Student: A tyrosine stands out on one helix of this target, its ring able to meet nonpolar groups and its hydroxyl able to form hydrogen bonds. The protein is a YCII-related domain-containing protein from the Terrabacteria group, and the design is a 65-residue minibinder with three helices.

Target sequence: MRFMMMTTNDPNQPMTPPSPEMYAEMGKLIEEMTKAGVLLATGGLSPTPIRVKSSGGKLTVTDGPFTEAKEGVVGFALIEAKSKEEALEFSKRFWQVAGDGQGNIYEVFGP

Starting binder: MNAIFAIIFLLILFMKGLSPKEQSEFIKEYEKFARDRGIDEDTMSFEEASEFVAEFEDEFLKLNS

The two are predicted to dock like this:
């Protein structure tokens, strides 16, 4: 089963620099996930997305950030897990290292 | 091993605490920092990647203090 995990920024959360121990722990977690074939893809996302809207056969193109959105997606990870419970366990391990923050987990339909 | 994934995760971890403007600056500064040092992210160990990102993020904080 594939899951898309998305991390969003939190405008109410002050930025706290990671400790050297946190950098090392995160590196080890990612190494483990990569070696196990769990981590399929990951990336940071631009805070200024391009919106393409098709309506009535007309295309419009607008740049973000979009003020109607309370949160912007900062990054994503696509993972292969045996179940939703396993995917949640990887997310919990990430947040135990990462500290305060939030993200959404989506099951991915399809191939 | 593919240490580029470790780099990306560590950058995301930092960026989650930044405003959109700060995120744009962060991305530009990372690309410059990596380019100026001529690193090959595909050949780094995970430990080297962790240390590299820690150095960058410390410098980024100094520029924005």
């Amino acid at each position: 089963m594939r899951f898309m995990m998305m991390t969003t920024n939190d405008p109410n959360q002050p930025m706290t620099p990671p400790s050297p121990e946190m950098y090392a722990e995160m590196g080890k977690l990612i190494e483990e996930m990569t070696k196990a074939g769990v981590l399929l893809a990951t990336g940071g996302l631009s805070p200024t997305p391009i919106r393409v809207k098709s309506s009535g056969g007309k295309l419009t193109v607008t740049d973000g950030p979009f003020t109607e959105a309370k949160e912007g997606v900062v990054g994503f990870a696509l993972i292969e897990a045996k179940s939703k419970e396993e995917a949640l366990e990887f997310s919990k391990r990430f947040w135990q290292v990462a500290g305060d923050g939030q993200g959404n987990i989506y099951e991915v339909f399809g191939p | 091993m593919n240490a580029i994934f470790a780099i990306i995760f560590l950058l995301i971890l930092f960026m989650k605490g930044l405003s959109p403007k700060e995120q744009s600056e962060f991305i530009k500064e990372y690309e410059k920092f990596a380019r100026d040092r001529g690193i090959d992210e595909d050949t780094m160990s995970f430990e080297e990647a962790s240390e590299f990102v820690a150095e960058f993020e410390d410098e980024f904080l100094k520029l924005n203090s």

Tutor: All the structures and binding effects we discuss are predicted, and none is measured. Each step mutates the binder and is compared with the baseline, the best design so far. The starting design has no reliable placement on the target, so I can't assign it any contacts.

Student: Can you tell me whether leucine 10 to methionine, with serine 24 to isoleucine, improves or worsens binding?

Tutor: Neither; the prediction looks neutral, and the baseline stays. Helix 1 gets a more flexible nonpolar side chain, and helix 2 trades a hydroxyl for a branched hydrocarbon. The binder's placement remains uncertain.

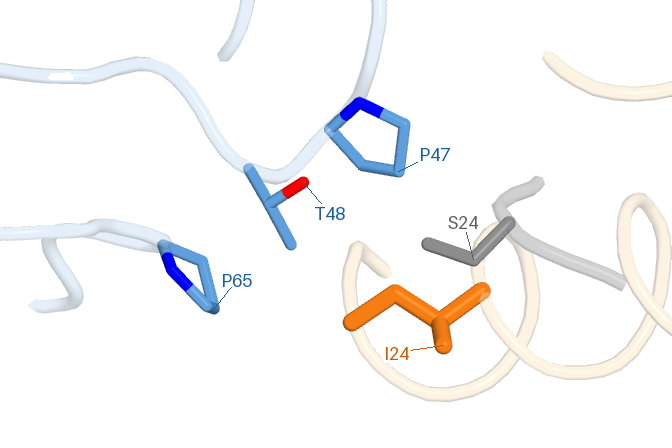
Binder serine 24 to isoleucine with target Pro47, Thr48 and Pro65, showing the old side chain in gray, the new one in orange and target residues in blue. Each close-up shows one of several predicted models, with close polar atoms joined by dashes; the text goes by what most predictions agree on, which may be fewer bonds.

Student: If we introduce isoleucine 12 to methionine, should we expect the binder to improve?

Tutor: No, expect a decline. A branched side chain in helix 1 becomes a longer, unbranched one. Neither version docks convincingly, so contacts can't explain the loss.

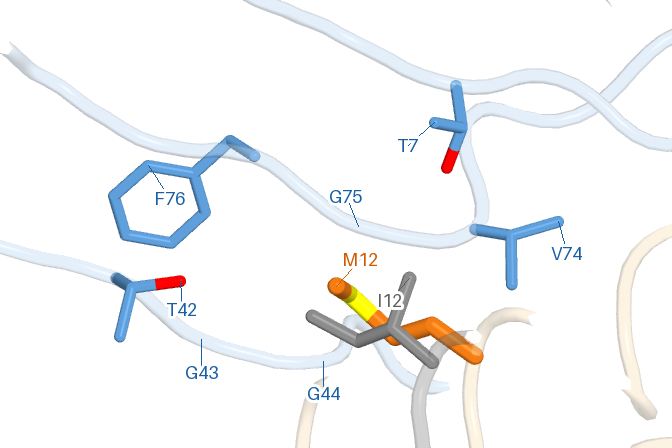
Binder isoleucine 12 to methionine, with target Thr7, Gly43, Gly44 and Val74.

Student: Does isoleucine 8 to alanine, together with leucine 61 to glutamine, push affinity up or down?

Tutor: Down, by prediction. Helix 1 loses nonpolar bulk and helix 3 gains a polar amide. This step alone can't separate their effects.

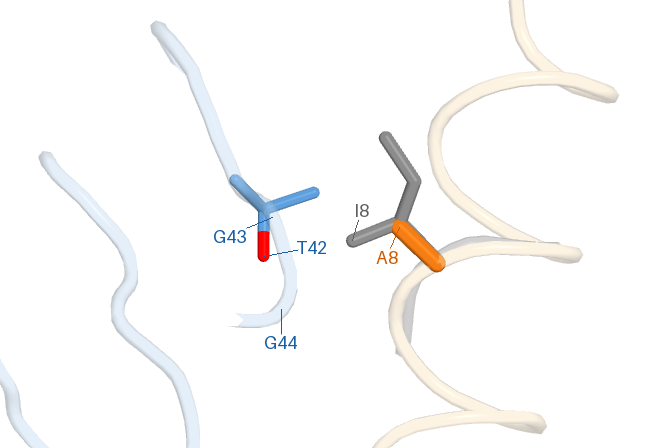
Binder isoleucine 8 to alanine, with target Thr42, Gly43 and Gly44.

Student: Does isoleucine 8 to alanine by itself make a weaker binder?

Tutor: No, predicted binding is about unchanged, still without a settled pose, and the mutation isn't kept. That suggests the previous decline comes from glutamine at 61, alone or in combination.

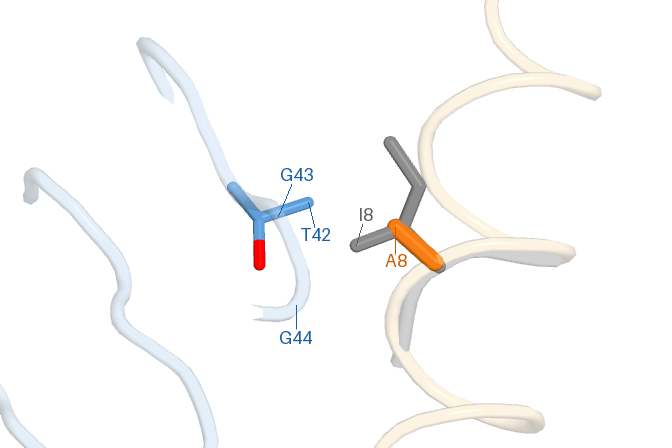
Binder isoleucine 8 to alanine as a single mutation, with target Thr42, Gly43 and Gly44.

Student: Is the variant with phenylalanine 9 to threonine and methionine 15 to serine predicted to be the better binder?

Tutor: No, predicted worse. Both mutations replace large nonpolar side chains in helix 1 with small polar ones less suited to a helix. Either could hurt, but there is no dependable interface to inspect.

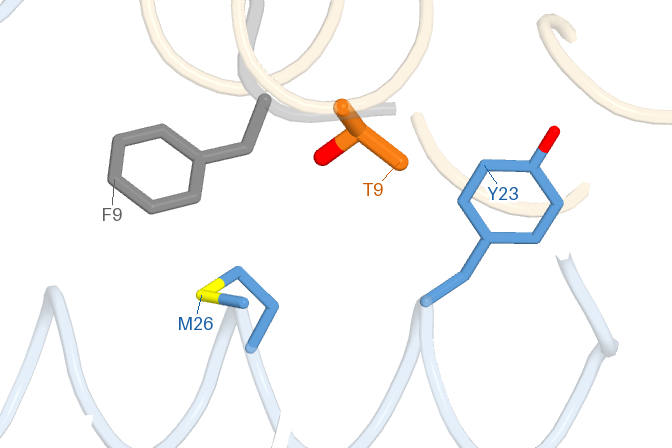
Binder phenylalanine 9 to threonine, with the old binder laid onto the new pose beside target Tyr23 and Met26.

Student: Do alanine 6 to methionine and proline 20 to phenylalanine improve or worsen binding?

Tutor: They worsen it in the model. They add nonpolar bulk to helices 1 and 2, yet the binder still finds no definite seat on the target.

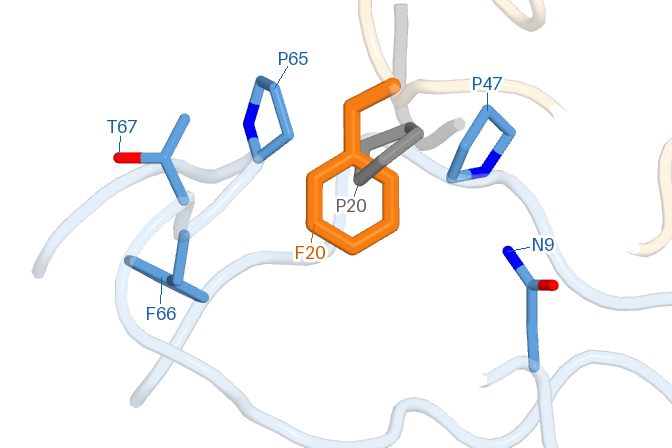
Binder proline 20 to phenylalanine, with target Asn9, Pro47, Pro65 and Phe66.

Student: Should we expect an improvement from proline 20 to tryptophan alone?

Tutor: No, a decline is expected. Proline often suits the beginning of a helix, so an aromatic replacement may unsettle helix 2. That is an inference from general chemistry, since the docking is unresolved.

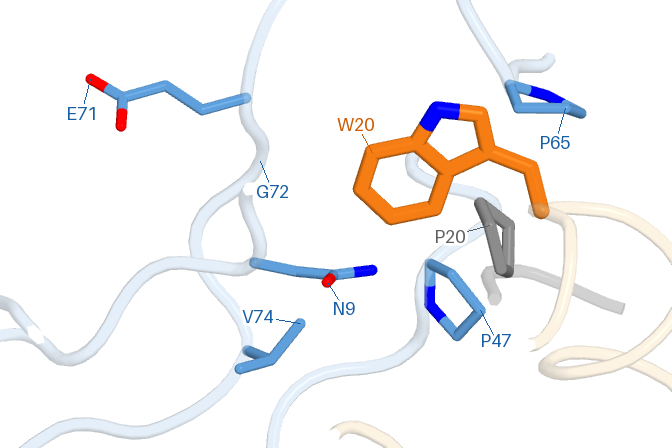
Binder proline 20 to tryptophan, with target Asn9, Pro47, Pro65 and Val74.

Student: I'd welcome your opinion on whether phenylalanine 5 to histidine, plus leucine 10 to tyrosine, moves affinity up or down.

Tutor: Down, as computed. Both put polar groups into a very hydrophobic stretch of helix 1. With no trustworthy pose and no separate variants, I can't single out either.

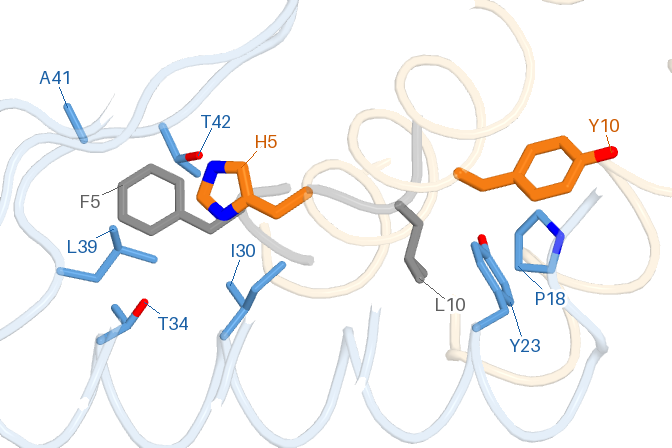
Binder phenylalanine 5 to histidine and leucine 10 to tyrosine, with target Tyr23, Ile30, Thr34 and Thr42.

Student: Does alanine 54 to leucine weaken binding?

Tutor: Yes, it is predicted weaker. This spot on helix 3 may have little room for a larger side chain, though no reliable contacts confirm that.

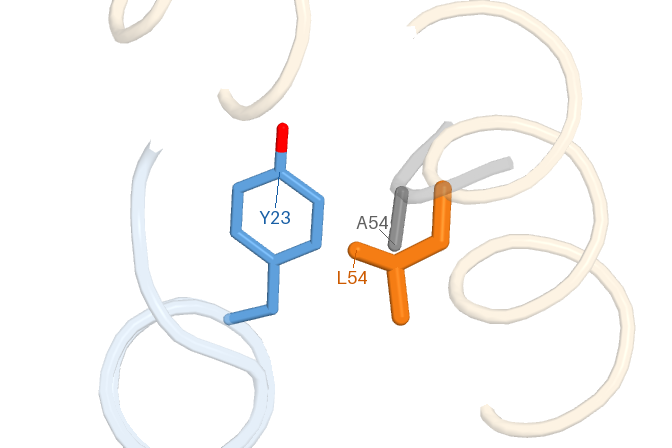
Binder alanine 54 to leucine, with target Tyr23.

Student: Is the phenylalanine 14 to tyrosine variant predicted to bind better?

Tutor: No, worse. It only adds a hydroxyl to a ring in helix 1. Burying that group without a partner could be costly, but the placement is too uncertain to tell. The starting design remains the baseline.

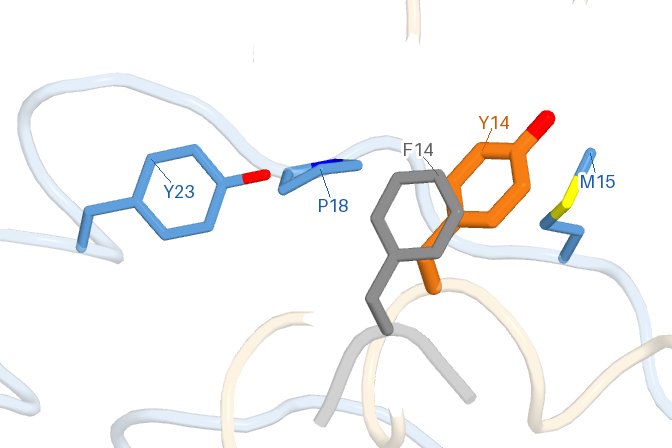
Binder phenylalanine 14 to tyrosine, with target Met15, Pro18 and Tyr23.

Student: Can you tell me whether isoleucine 12 to serine, with glutamate 57 to glutamine, improves or worsens binding?

Tutor: The pair improves predicted binding and becomes the baseline. The binder now takes a well-defined position. Its Ser12, in helix 1, rests against target Val74. Its Gln57, in helix 3, lies against target Tyr23 and hydrogen-bonds to both that tyrosine and the backbone of target Pro18.

Serine may fit beside the target's strands more easily than isoleucine or methionine. Glutamine can donate hydrogen bonds, which charged glutamate cannot. Both explanations are plausible, but the credit belongs to the pair.

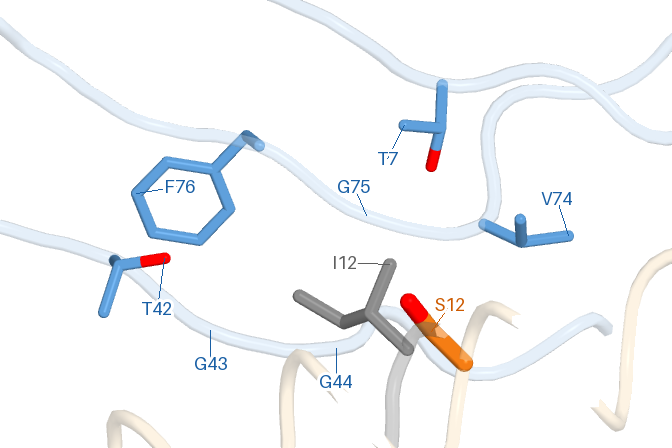
Binder isoleucine 12 to serine, with target Thr7, Gly43, Gly44, Val74 and Gly75.

Student: If we introduce lysine 16 to glutamate, should we expect an improvement?

Tutor: No, expect no meaningful change, so lysine stays. In helix 1, binder Lys16 hydrogen-bonds to the backbone of target Asp100. Glutamate instead bonds to target Thr7 and touches both Thr7 and Val74. The new contacts may offset the lost one despite the reversed charge.

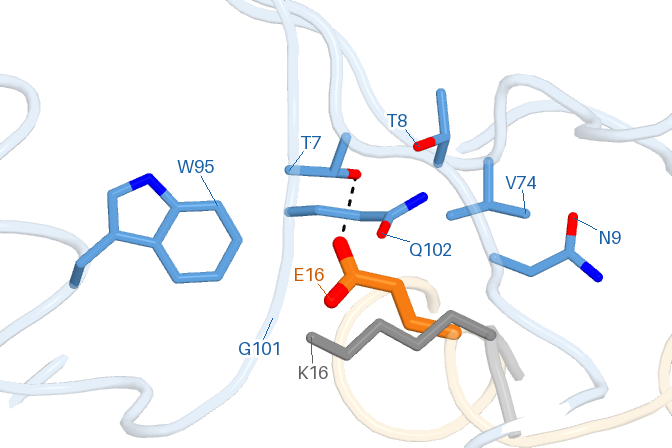
Binder lysine 16 to glutamate, with target Thr7, Asn9, Val74 and Trp95.

Student: On this baseline, does isoleucine 8 to alanine push affinity up or down?

Tutor: Up, by a large predicted margin, and it is carried forward. Binder Ile8 meets target Gly44, whereas Ala8 sits against Gly43. Elsewhere, binder Leu13 gains contact with target Tyr23, binder Lys16 makes a backbone-to-backbone hydrogen bond with target Asp10, and the backbone of binder Leu18 bonds to target Asn9.

Glycines leave a strand's backbone exposed, so a short side chain opposite them probably lets the whole helix settle closer. The same mutation looks neutral in the starting design, so its value appears to depend on binder Ser12, Gln57 or both.

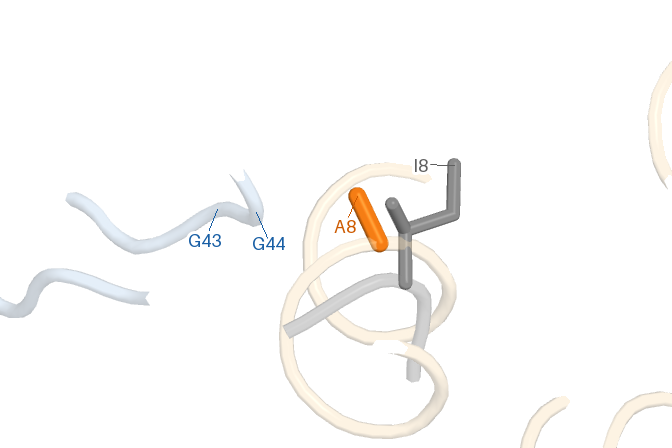
Binder isoleucine 8 to alanine, with target Gly43 and Gly44.

Student: Does leucine 61 to phenylalanine make this a weaker binder?

Tutor: Yes, far weaker in the prediction. Either side chain reaches from helix 3 to target Pro17, and binder Phe5 even gains contact with target Thr42, so the contacts don't explain the drop. A rigid ring may simply fit less well than leucine.

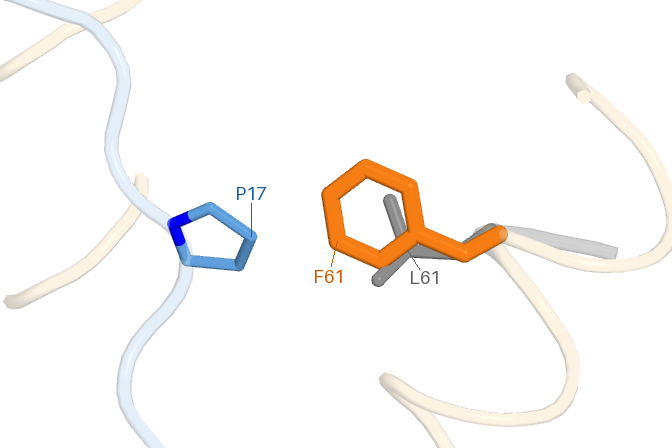
Binder leucine 61 to phenylalanine, with target Pro17.

Student: Is the variant with glutamine 57 to phenylalanine and leucine 61 to tyrosine predicted to be better?

Tutor: No, predicted far worse, and it loses its defined placement. Phenylalanine can't reproduce the hydrogen bonds from binder Gln57 to target Pro18 and Tyr23, while tyrosine puts another aromatic ring where leucine meets target Pro17. Either or both could be responsible, and neither is kept.

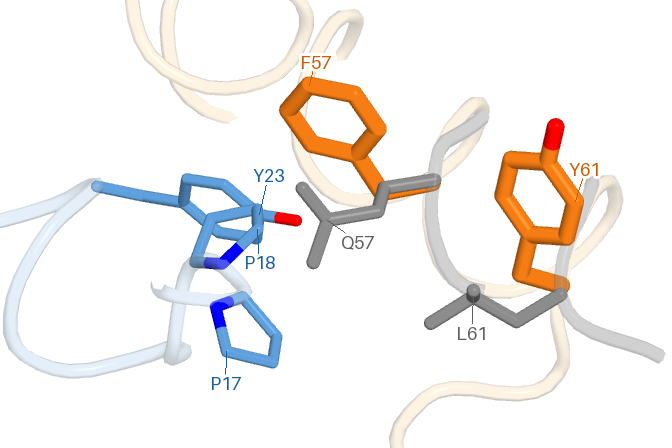
Binder glutamine 57 to phenylalanine and leucine 61 to tyrosine, with target Pro17, Pro18 and Tyr23.

Student: Does leucine 10 to methionine, on its own, improve or worsen binding?

Tutor: Neither; it looks neutral in the model, so leucine stays. Both side chains nestle against target Tyr23, Met26 and Ile30. Binder Phe5 picks up target Thr42, while binder Phe9 loses target Ile30 and binder Leu13 loses target Tyr23. This nonpolar patch seems to accept either similarly sized residue with some rearrangement.

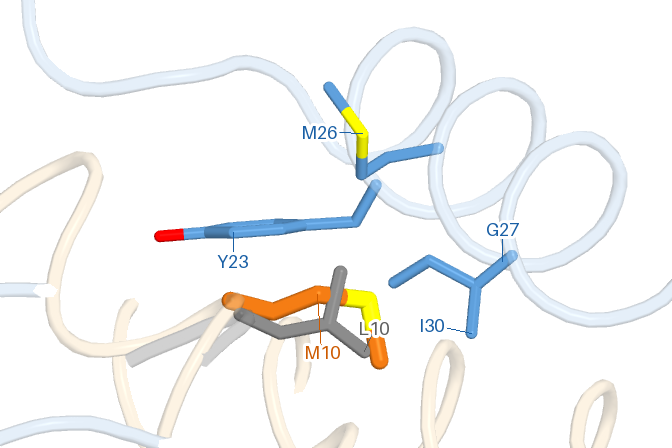
Binder leucine 10 to methionine, with target Tyr23, Met26, Gly27 and Ile30.

Student: Should we expect methionine 1 to glycine to improve the binder?

Tutor: No, expect no real change, and the baseline holds. At the tip of the chain, binder Met1 lies across target Thr34, Leu39, Ala41 and Thr42, while glycine only grazes Thr34. Binder Ala6 also loses target Ile30, and binder Phe9 loses target Thr42. Those contacts apparently add little overall.

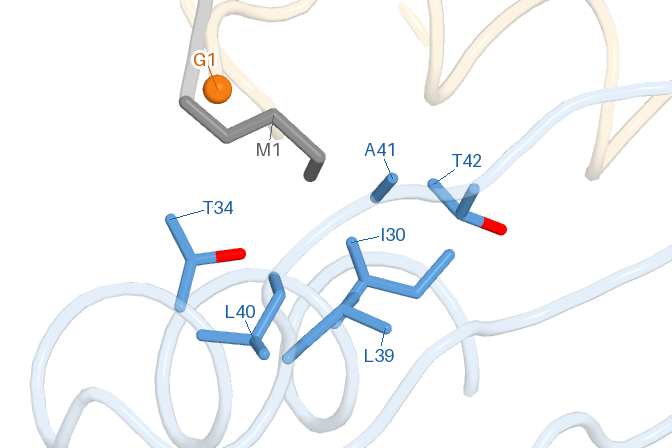
Binder methionine 1 to glycine, with target Thr34, Leu39, Ala41 and Thr42.

Student: Which way does lysine 16 to arginine push affinity?

Tutor: Up, according to the prediction, and it joins the baseline. Binder Arg16 keeps lysine's hydrogen bonds to the backbones of target Asp10 and Asp100, along with its contact with target Met15, and adds contact with target Val74. Its longer reach and flat end group may let it span all of these together. Charge alone is an unlikely reason, since lysine is also positive and glutamate looks neutral on an earlier baseline.

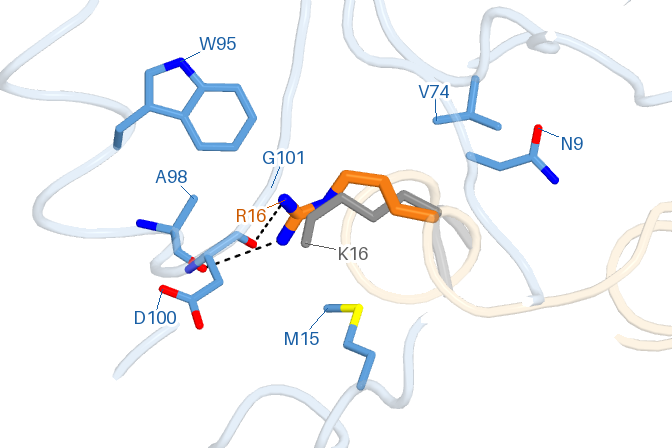
Binder lysine 16 to arginine, with target Met15, Val74, Trp95 and Asp100.

Student: Does methionine 1 to serine make the binder weaker?

Tutor: No, computed binding is about the same, and methionine stays. Serine gives up the contacts with target Thr34, Leu39, Ala41 and Thr42 and makes no lasting ones of its own. As with glycine, this suggests that a terminal residue can touch the target without doing much to hold it.

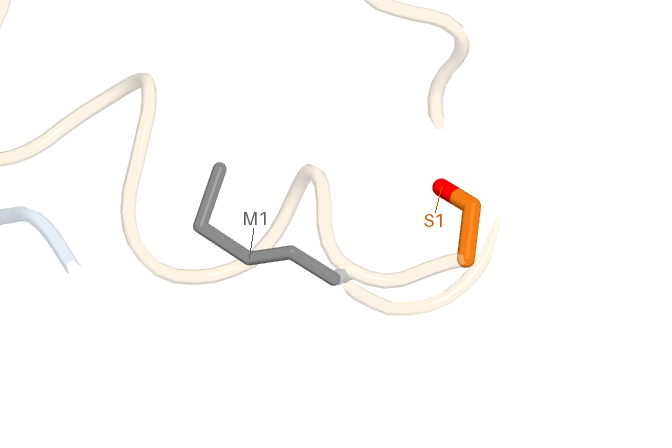
Binder methionine 1 to serine, with the old binder laid onto the new pose and no target residue near enough to draw.

Student: Which design is best overall?

Tutor: The one combining isoleucine 8 to alanine, isoleucine 12 to serine, lysine 16 to arginine and glutamate 57 to glutamine. It is predicted to bind far better than the start, with a confidently modelled interface.

Final binder: MNAIFAIAFLLSLFMRGLSPKEQSEFIKEYEKFARDRGIDEDTMSFEEASEFVAEFQDEFLKLNS

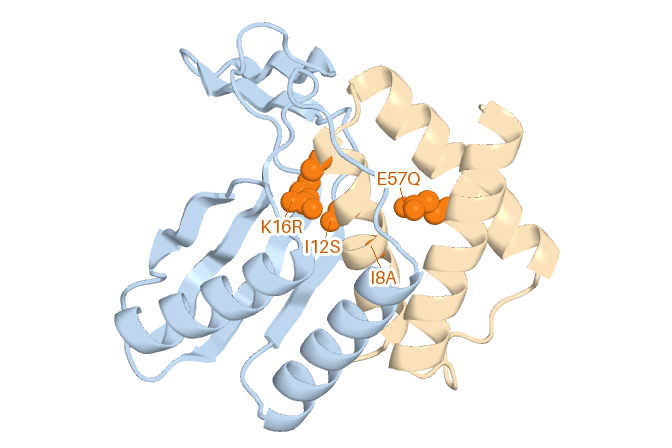
The whole final complex, with the target in pale blue, the binder in pale orange and the side chains that differ from the start as orange spheres.

Student: So what does this target want from a binder?

Tutor: The predictions favor a first helix with small side chains facing the target's strands: alanine at 8 against target Gly43, and serine at 12 against target Val74. Around them, large nonpolar side chains supply the packing. Binder Phe9, Leu10 and Leu13 cover the patch that includes target Tyr23, Met26, Ile30 and Phe94, while binder Phe14 meets target Pro17 and Pro18. At binder position 16, arginine is favored, reaching target Val74 while keeping its bond to the Asp100 backbone.

On helix 3, they favor glutamine at 57 as a hydrogen-bonding partner for target Tyr23 and the Pro18 backbone, though its benefit is seen only together with binder Ser12. They also favor a small alanine at 54 against target Pro20, and leucine at 61 against target Pro17. Binder position 1 is tolerant, and position 10 accepts methionine.

The predictions argue most strongly against aromatic rings at binder position 61, alone or with another at 57. With less structural support, they also disfavor methionine at 12, tyrosine at 14, leucine at 54, aromatic replacements for binder Pro20, and the paired polar mutations at 5 and 10 or at 9 and 15.